Side-chain changes in a nanobody against a GntR family regulator

The binder covers a patch of helix and adjoining loops on a bacterial GntR family transcriptional regulator, where hydrophobic side chains lie among charged and polar ones. Structures and outcomes alike are computed, with no experiment to confirm them.

Target sequence: MLIIVDPHSGVPVYRQLMDQIKFHITTGLLKPGDELPSTRTLSSELGVNPMTISKAYSFLEREDVVERRPGRPLVVKSLPGETIKDKKMDQLKESLSSTVTMVKQLGIEYEEALKTFRELLEDKSDATAHYKEDDK

Starting nanobody: QVQLVESGGGLVQSGDSLRLSCTASGRTFGLDFMGWYRQAPGKRRELVADITRSGSTDYADSVKGRFTISRDNTKDTVYLQMNSLKPEDTAVYYCNAADPRVLGEYWGKGTQVTVSS

The predicted pose of the binder on its target:
Amino acid sequence: MLIIVDPHSGVPVYRQLMDQIKFHITTGLLKPGDELPSTRTLSSELGVNPMTISKAYSFLEREDVVERRPGRPLVVKSLPGETIKDKKMDQLKESLSSTVTMVKQLGIEYEEALKTFRELLEDKSDATAHYKEDDK
Amino acid sequence: QVQLVESGGGLVQSGDSLRLSCTASGRTFGLDFMGWYRQAPGKRRELVADITRSGSTDYADSVKGRFTISRDNTKDTVYLQMNSLKPEDTAVYYCNAADPRVLGEYWGKGTQVTVSS
């Protein structure tokens, strides 16, 4: 599982961890029924104290995106389709919010911005590599 | 609702010691994590030390061996013993507490620590 932390970003490391894990869940890289690594395994992989990972895992459990099982690793929950869609849209809106700010600061015209976004979504070039190309 | 109040900051000389305290009040049941962050002038906020209710600890590499975090669960108070202080430790030190059961994360107003050479 690819997770990149920056202890000097100003954002607590546990917040960075939980945000990236939620992103993997909503993109489908972590699927319902998948187990999260143990705190010690992830600690070793990331060079992060197990306590920090346990903190992130506790918040994820409370947000109901993973579930704790006695004596077993946390598991990604199967969520209702409405709930998954809402989480995906929230993530999209969060990402677009900063882009909208940049568009306004650069003075890009409304219709030009929309056209550019549509072209990127239709991606016949390498503009936004790695998103899943899915049929219509 | 939880309020965190820090005390013990001040101006000291290099090599001196200080002890910070932070007391939580309000709905303090479930504060599994308490700790300290700091923000030096011109820098981003960073973790200094964190401690669980059971006593497990984490320290930034820059303070290991010099700083000790401890906690008194009967008083809902976390302490930071800062020994062998250096000018690089100059920062505003913020108390932090977390209660994941209610998605609670709380911050104090901060206390200034200034270490002169």

Numbering is sequential along each chain and follows no antibody scheme. The binder's CDR1 and CDR2 face the target's Asn49, Met51, Thr52 and Lys55. CDR3 reaches the target's Ser58, Phe59, Arg62 and Glu63, along with Tyr14 and Arg15, while the framework meets the target loop around Pro12. Each variant is made from the current lead and compared with it.

1. The change p.Asp50Glu lengthens a CDR2 acid that packs against the target's Met51 and forms a salt bridge with Lys55. The modelled interface improves, and this variant becomes the current lead. Glu50 keeps both interactions and also packs against Lys55, while the binder's Arg44 gains a hydrogen bond to the backbone of target Ser9. The extra methylene probably lets the acid lie along the lysine while still pairing with its charge.

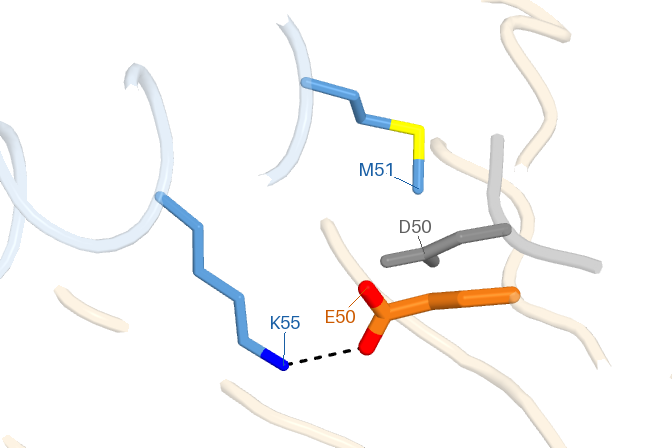
The p.Asp50Glu change beside target Met51 and Lys55, with the old side chain in gray, the new one in orange and target residues in blue. Throughout, dashed lines are the polar contacts of just the one model drawn; the discussion ignores those that don't recur across predictions.

2. In CDR1, p.Phe33Leu replaces a ring that rests against the target's Lys55. Predicted affinity is much lower, and no reliable pose emerges. Leucine is still hydrophobic, so the likely loss is the broad, flat face that the ring offers to the lysine's aliphatic stem.

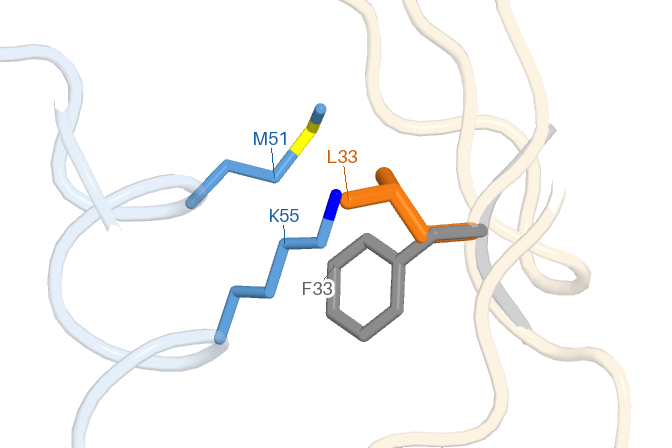
The p.Phe33Leu variant laid onto the earlier pose, with target Met51 and Lys55.

3. Gly104 in CDR3 only grazes the target's Phe59, and p.Gly104Thr gives it a branched side chain. The modelled interface deteriorates sharply, leaving the binder without a credible placement. So faint a contact does not explain this, but the loop may need a backbone conformation that glycine adopts more easily.

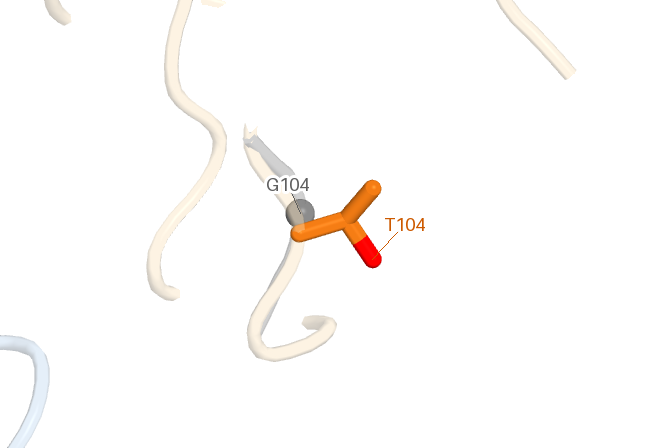
The p.Gly104Thr variant laid onto the earlier pose, with no target residue close enough to draw.

4. Next door, p.Leu103Lys puts a positive charge where leucine lies against the target's Phe59, Arg62 and Glu63. This is computed to be strongly unfavorable, and the pose becomes uncertain. Although lysine could in principle pair with Glu63, it probably packs less well on Phe59, and it would bring like charge near Arg62.

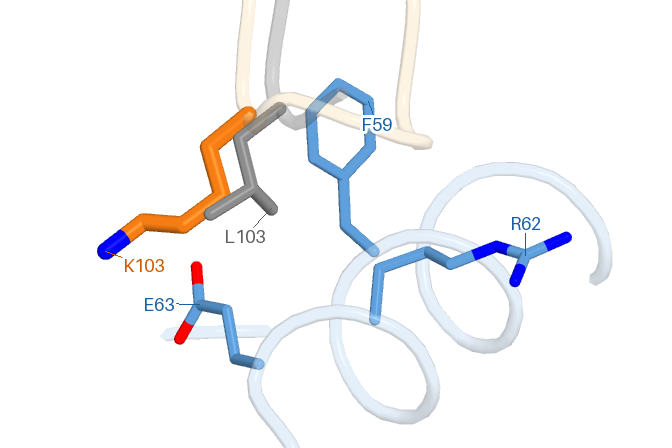
The p.Leu103Lys change with target Phe59, Arg62 and Glu63.

5. With p.Leu103Ile, the side chain against the target's Phe59, Arg62 and Glu63 is exchanged for its isomer. The variant is far inferior by the score and has no dependable pose. Hydrophobicity alone is evidently insufficient, and moving the branch toward the backbone may spoil the fit or disturb the loop.

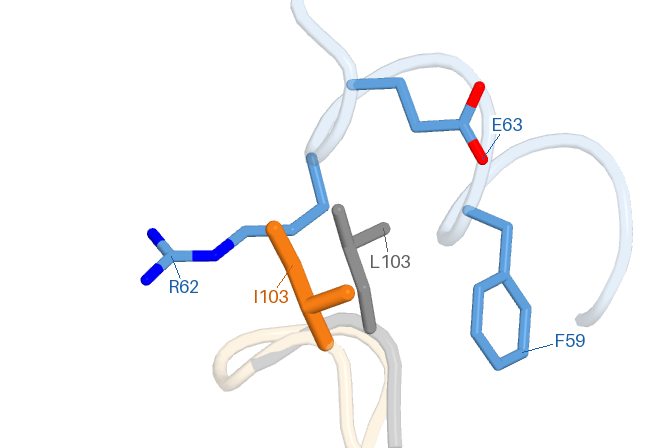
The p.Leu103Ile change with target Phe59, Arg62 and Glu63.

6. In CDR2, p.Glu50Ala trims away the acid that packs on the target's Met51 and Lys55 and pairs with the lysine's charge. The variant is predicted to bind far more weakly, with no convincing orientation. The salt bridge, shared by aspartate and glutamate, is probably central, although alanine gives up packing surface as well.

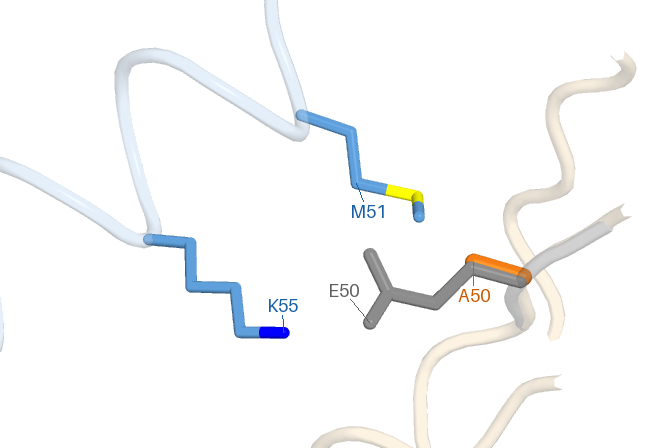
The p.Glu50Ala variant laid onto the earlier pose, with target Met51 and Lys55.

7. The change p.Gly104Ala adds just a methyl group to the CDR3 glycine that skims the target's Phe59. The modelled interface deteriorates, though less than with threonine. Ala104 likewise makes only marginal contact with Phe59. A penalty that grows with side-chain size would fit a conformational or steric constraint within the loop.

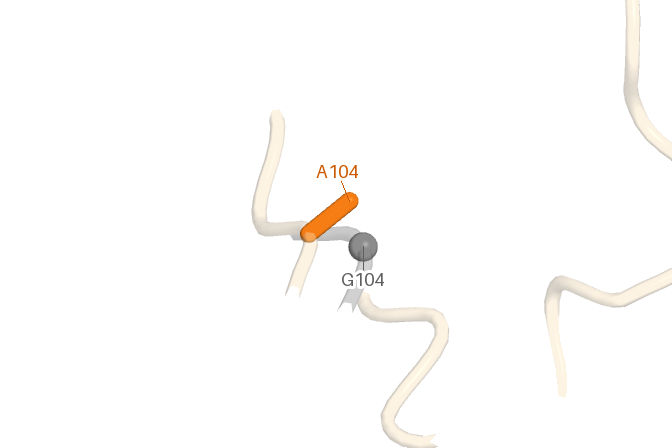
The p.Gly104Ala change, with no target residue close enough to draw.

8. Back in CDR1, p.Phe33Ile sets a beta-branched side chain in place of the ring on the target's Lys55. Predicted affinity is far lower, and the complex cannot be modelled with confidence. Together with leucine, this suggests that aliphatic bulk cannot stand in for an aromatic face.

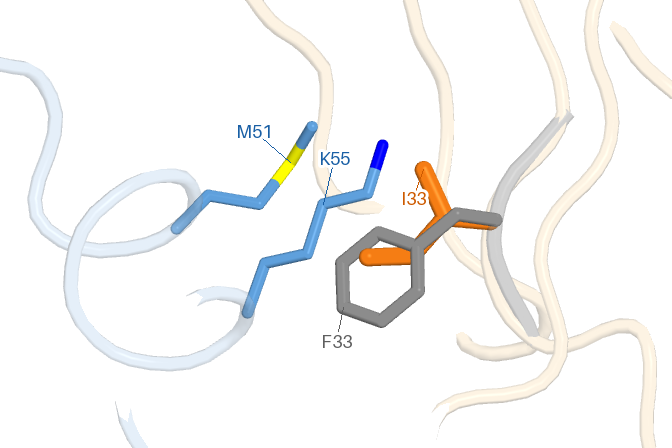
The p.Phe33Ile variant laid onto the earlier pose, with target Met51 and Lys55.

9. Pro100 in CDR3 sits against the target's Ser58 and Phe59, and p.Pro100Ser makes it small and polar. The change is computed to be highly unfavorable, with no trustworthy pose. Serine lacks both the nonpolar ring and the backbone restraint of proline, and either could matter.

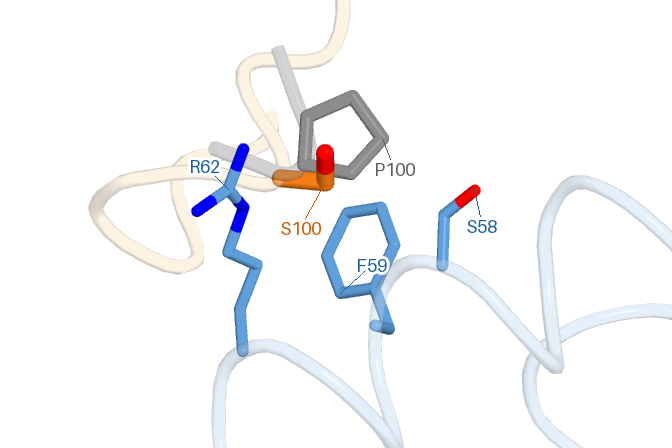
The p.Pro100Ser change with target Ser58, Phe59 and Arg62.

10. The change p.Phe33Arg swaps the CDR1 ring on the target's Lys55 for a long, basic side chain. The modelled interface deteriorates severely, and no clear binding mode remains. Besides losing the aromatic ring, arginine would probably repel the lysine.

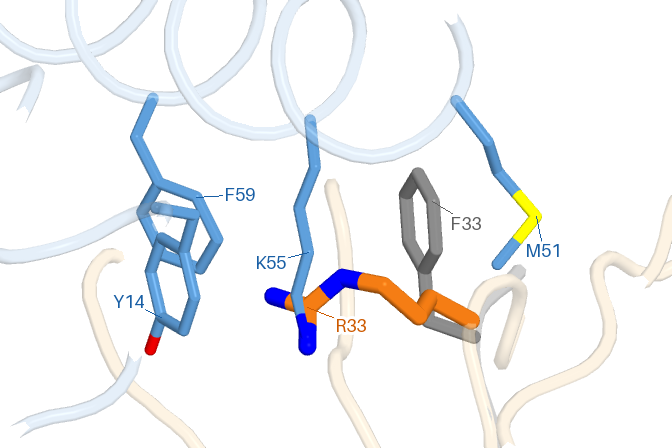
The p.Phe33Arg variant laid onto the earlier pose, with target Tyr14, Met51, Lys55 and Phe59.

11. In CDR3, p.Ala98Arg greatly enlarges a residue whose methyl group touches the target's Phe59. The variant is predicted to bind much more weakly and cannot be placed reliably. There is probably too little room, and the added charge would sit near the target's Lys55.

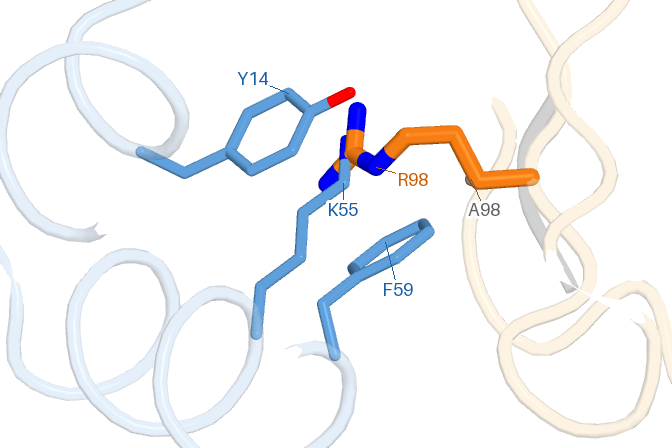
The p.Ala98Arg variant laid onto the earlier pose, with target Tyr14, Lys55 and Phe59.

12. With p.Pro100Tyr, an aromatic residue replaces the CDR3 proline lying on the target's Ser58 and Phe59. By the score this is markedly inferior, and the pose is unresolved. Since both a small and a large replacement fare poorly, proline's compact shape or its hold on the backbone seems to be what counts.

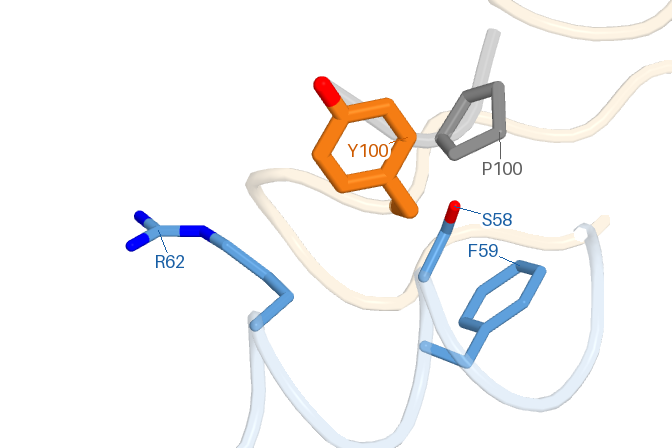
The p.Pro100Tyr change with target Ser58, Phe59 and Arg62.

13. The change p.Asp58Glu extends a CDR2 acid that hydrogen-bonds to the target's Asn49 and Thr52 and also packs against Asn49. Predicted affinity is lower. Glu58 retains the packing and the bond to target Thr52 but loses the bond to Asn49, as does the backbone of the binder's Thr57. The extension that helps at position 50 apparently overshoots in this close-set polar network.

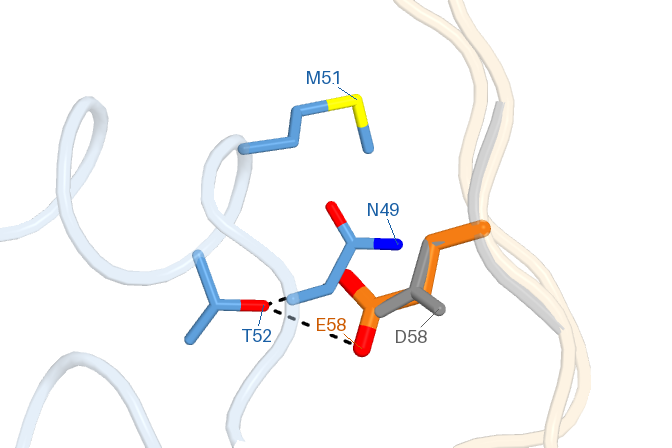
The p.Asp58Glu change with target Asn49, Met51 and Thr52, the old binder laid onto the new pose.

14. In the current lead, Glu105 of CDR3 hydrogen-bonds to the target's Tyr14, and p.Glu105Leu makes it nonpolar. The change is computed to be very unfavorable and yields no reliable complex. Leucine cannot accept that bond, and removing a negative charge near the target's Arg15 may add to the cost.

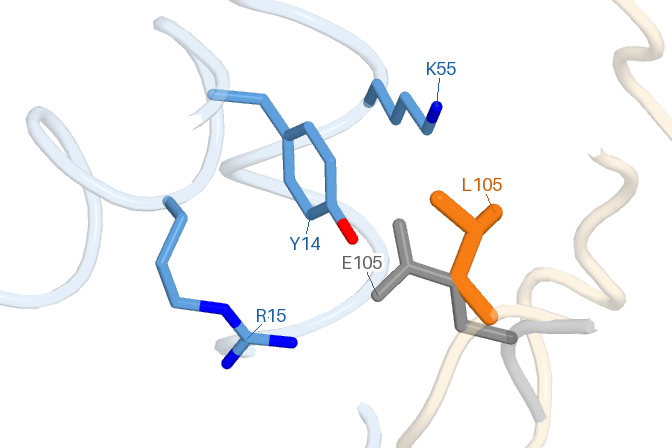
The p.Glu105Leu variant laid onto the earlier pose, with target Tyr14, Arg15 and Lys55.

15. The change p.Phe33Tyr adds a hydroxyl to the CDR1 ring resting on the target's Lys55. The variant is superior by the score and takes over as the current lead. Tyr33 packs against both Met51 and Lys55, although the binder's Arg44 loses its contact with target Gly10. No hydrogen bond appears for the hydroxyl, so the benefit probably comes from keeping the aromatic face and extending its packing.

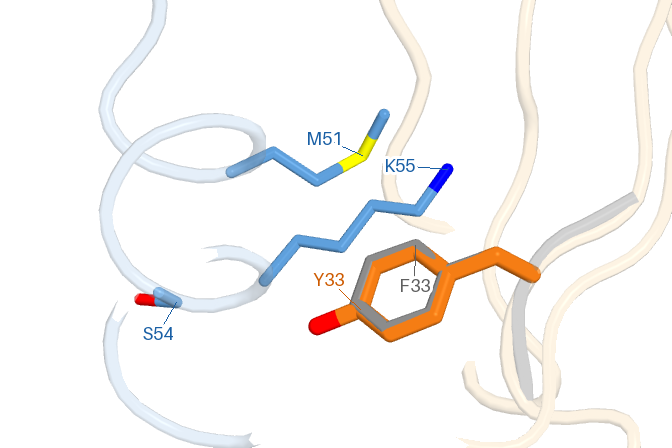
The p.Phe33Tyr change with target Met51, Ser54 and Lys55, the old binder laid onto the new pose.

16. The binder's Thr52, in CDR2, lies against the target's Met51, and p.Thr52Asn replaces it with an amide. The variant is predicted to bind more tightly, and the change is kept. Asn52 touches the same methionine and gains no partner, so the contacts leave the improvement unexplained.

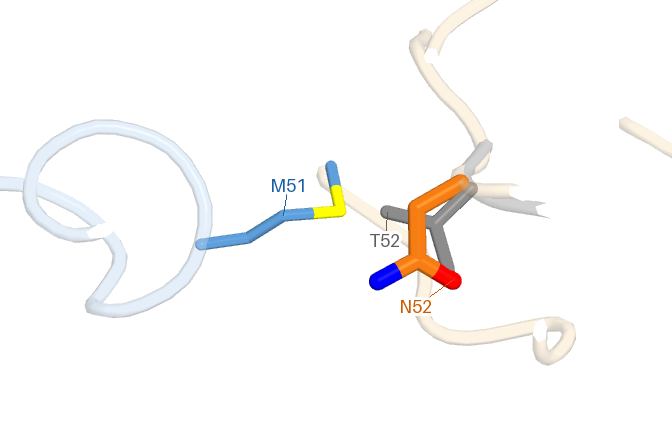
The p.Thr52Asn change with target Met51, the old binder laid onto the new pose.

The best design overall is p.Phe33Tyr/p.Asp50Glu/p.Thr52Asn. Its modelled interface is confidently placed and greatly improved over the start.

Final nanobody: QVQLVESGGGLVQSGDSLRLSCTASGRTFGLDYMGWYRQAPGKRRELVAEINRSGSTDYADSVKGRFTISRDNTKDTVYLQMNSLKPEDTAVYYCNAADPRVLGEYWGKGTQVTVSS

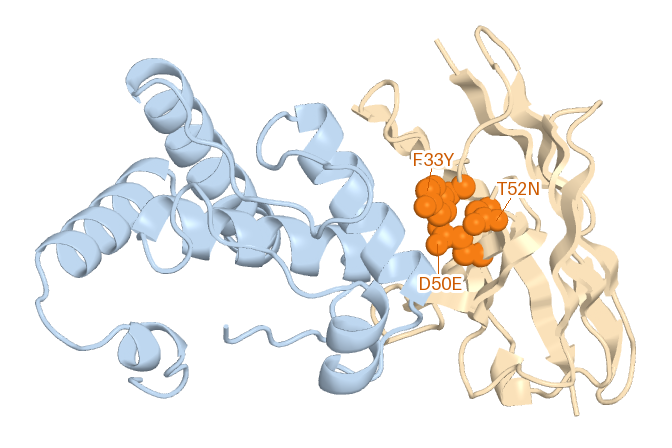
The final complex, with the target in pale blue, the binder in pale orange and side chains that differ from the start as orange spheres.

Around the target's Met51 and Lys55, the predictions favor an aromatic ring at binder position 33, preferably tyrosine, an acid at 50, preferably glutamate, and asparagine over threonine at 52. They favor the short Asp58 against target Asn49 and the hydrogen-bonding Glu105 against target Tyr14. Over the target's Phe59, they prefer CDR3 as it began, with a small Ala98, a rigid Pro100, leucine at 103 and glycine at 104. The framework's modelled contacts with the target loop from His8 to Pro12 remain untested.

The predictions argue against aliphatic or basic replacements at binder position 33, removing the acids at 50 or 105, lengthening the acid at 58, and adding bulk or positive charge to the CDR3 residues facing the target's Phe59.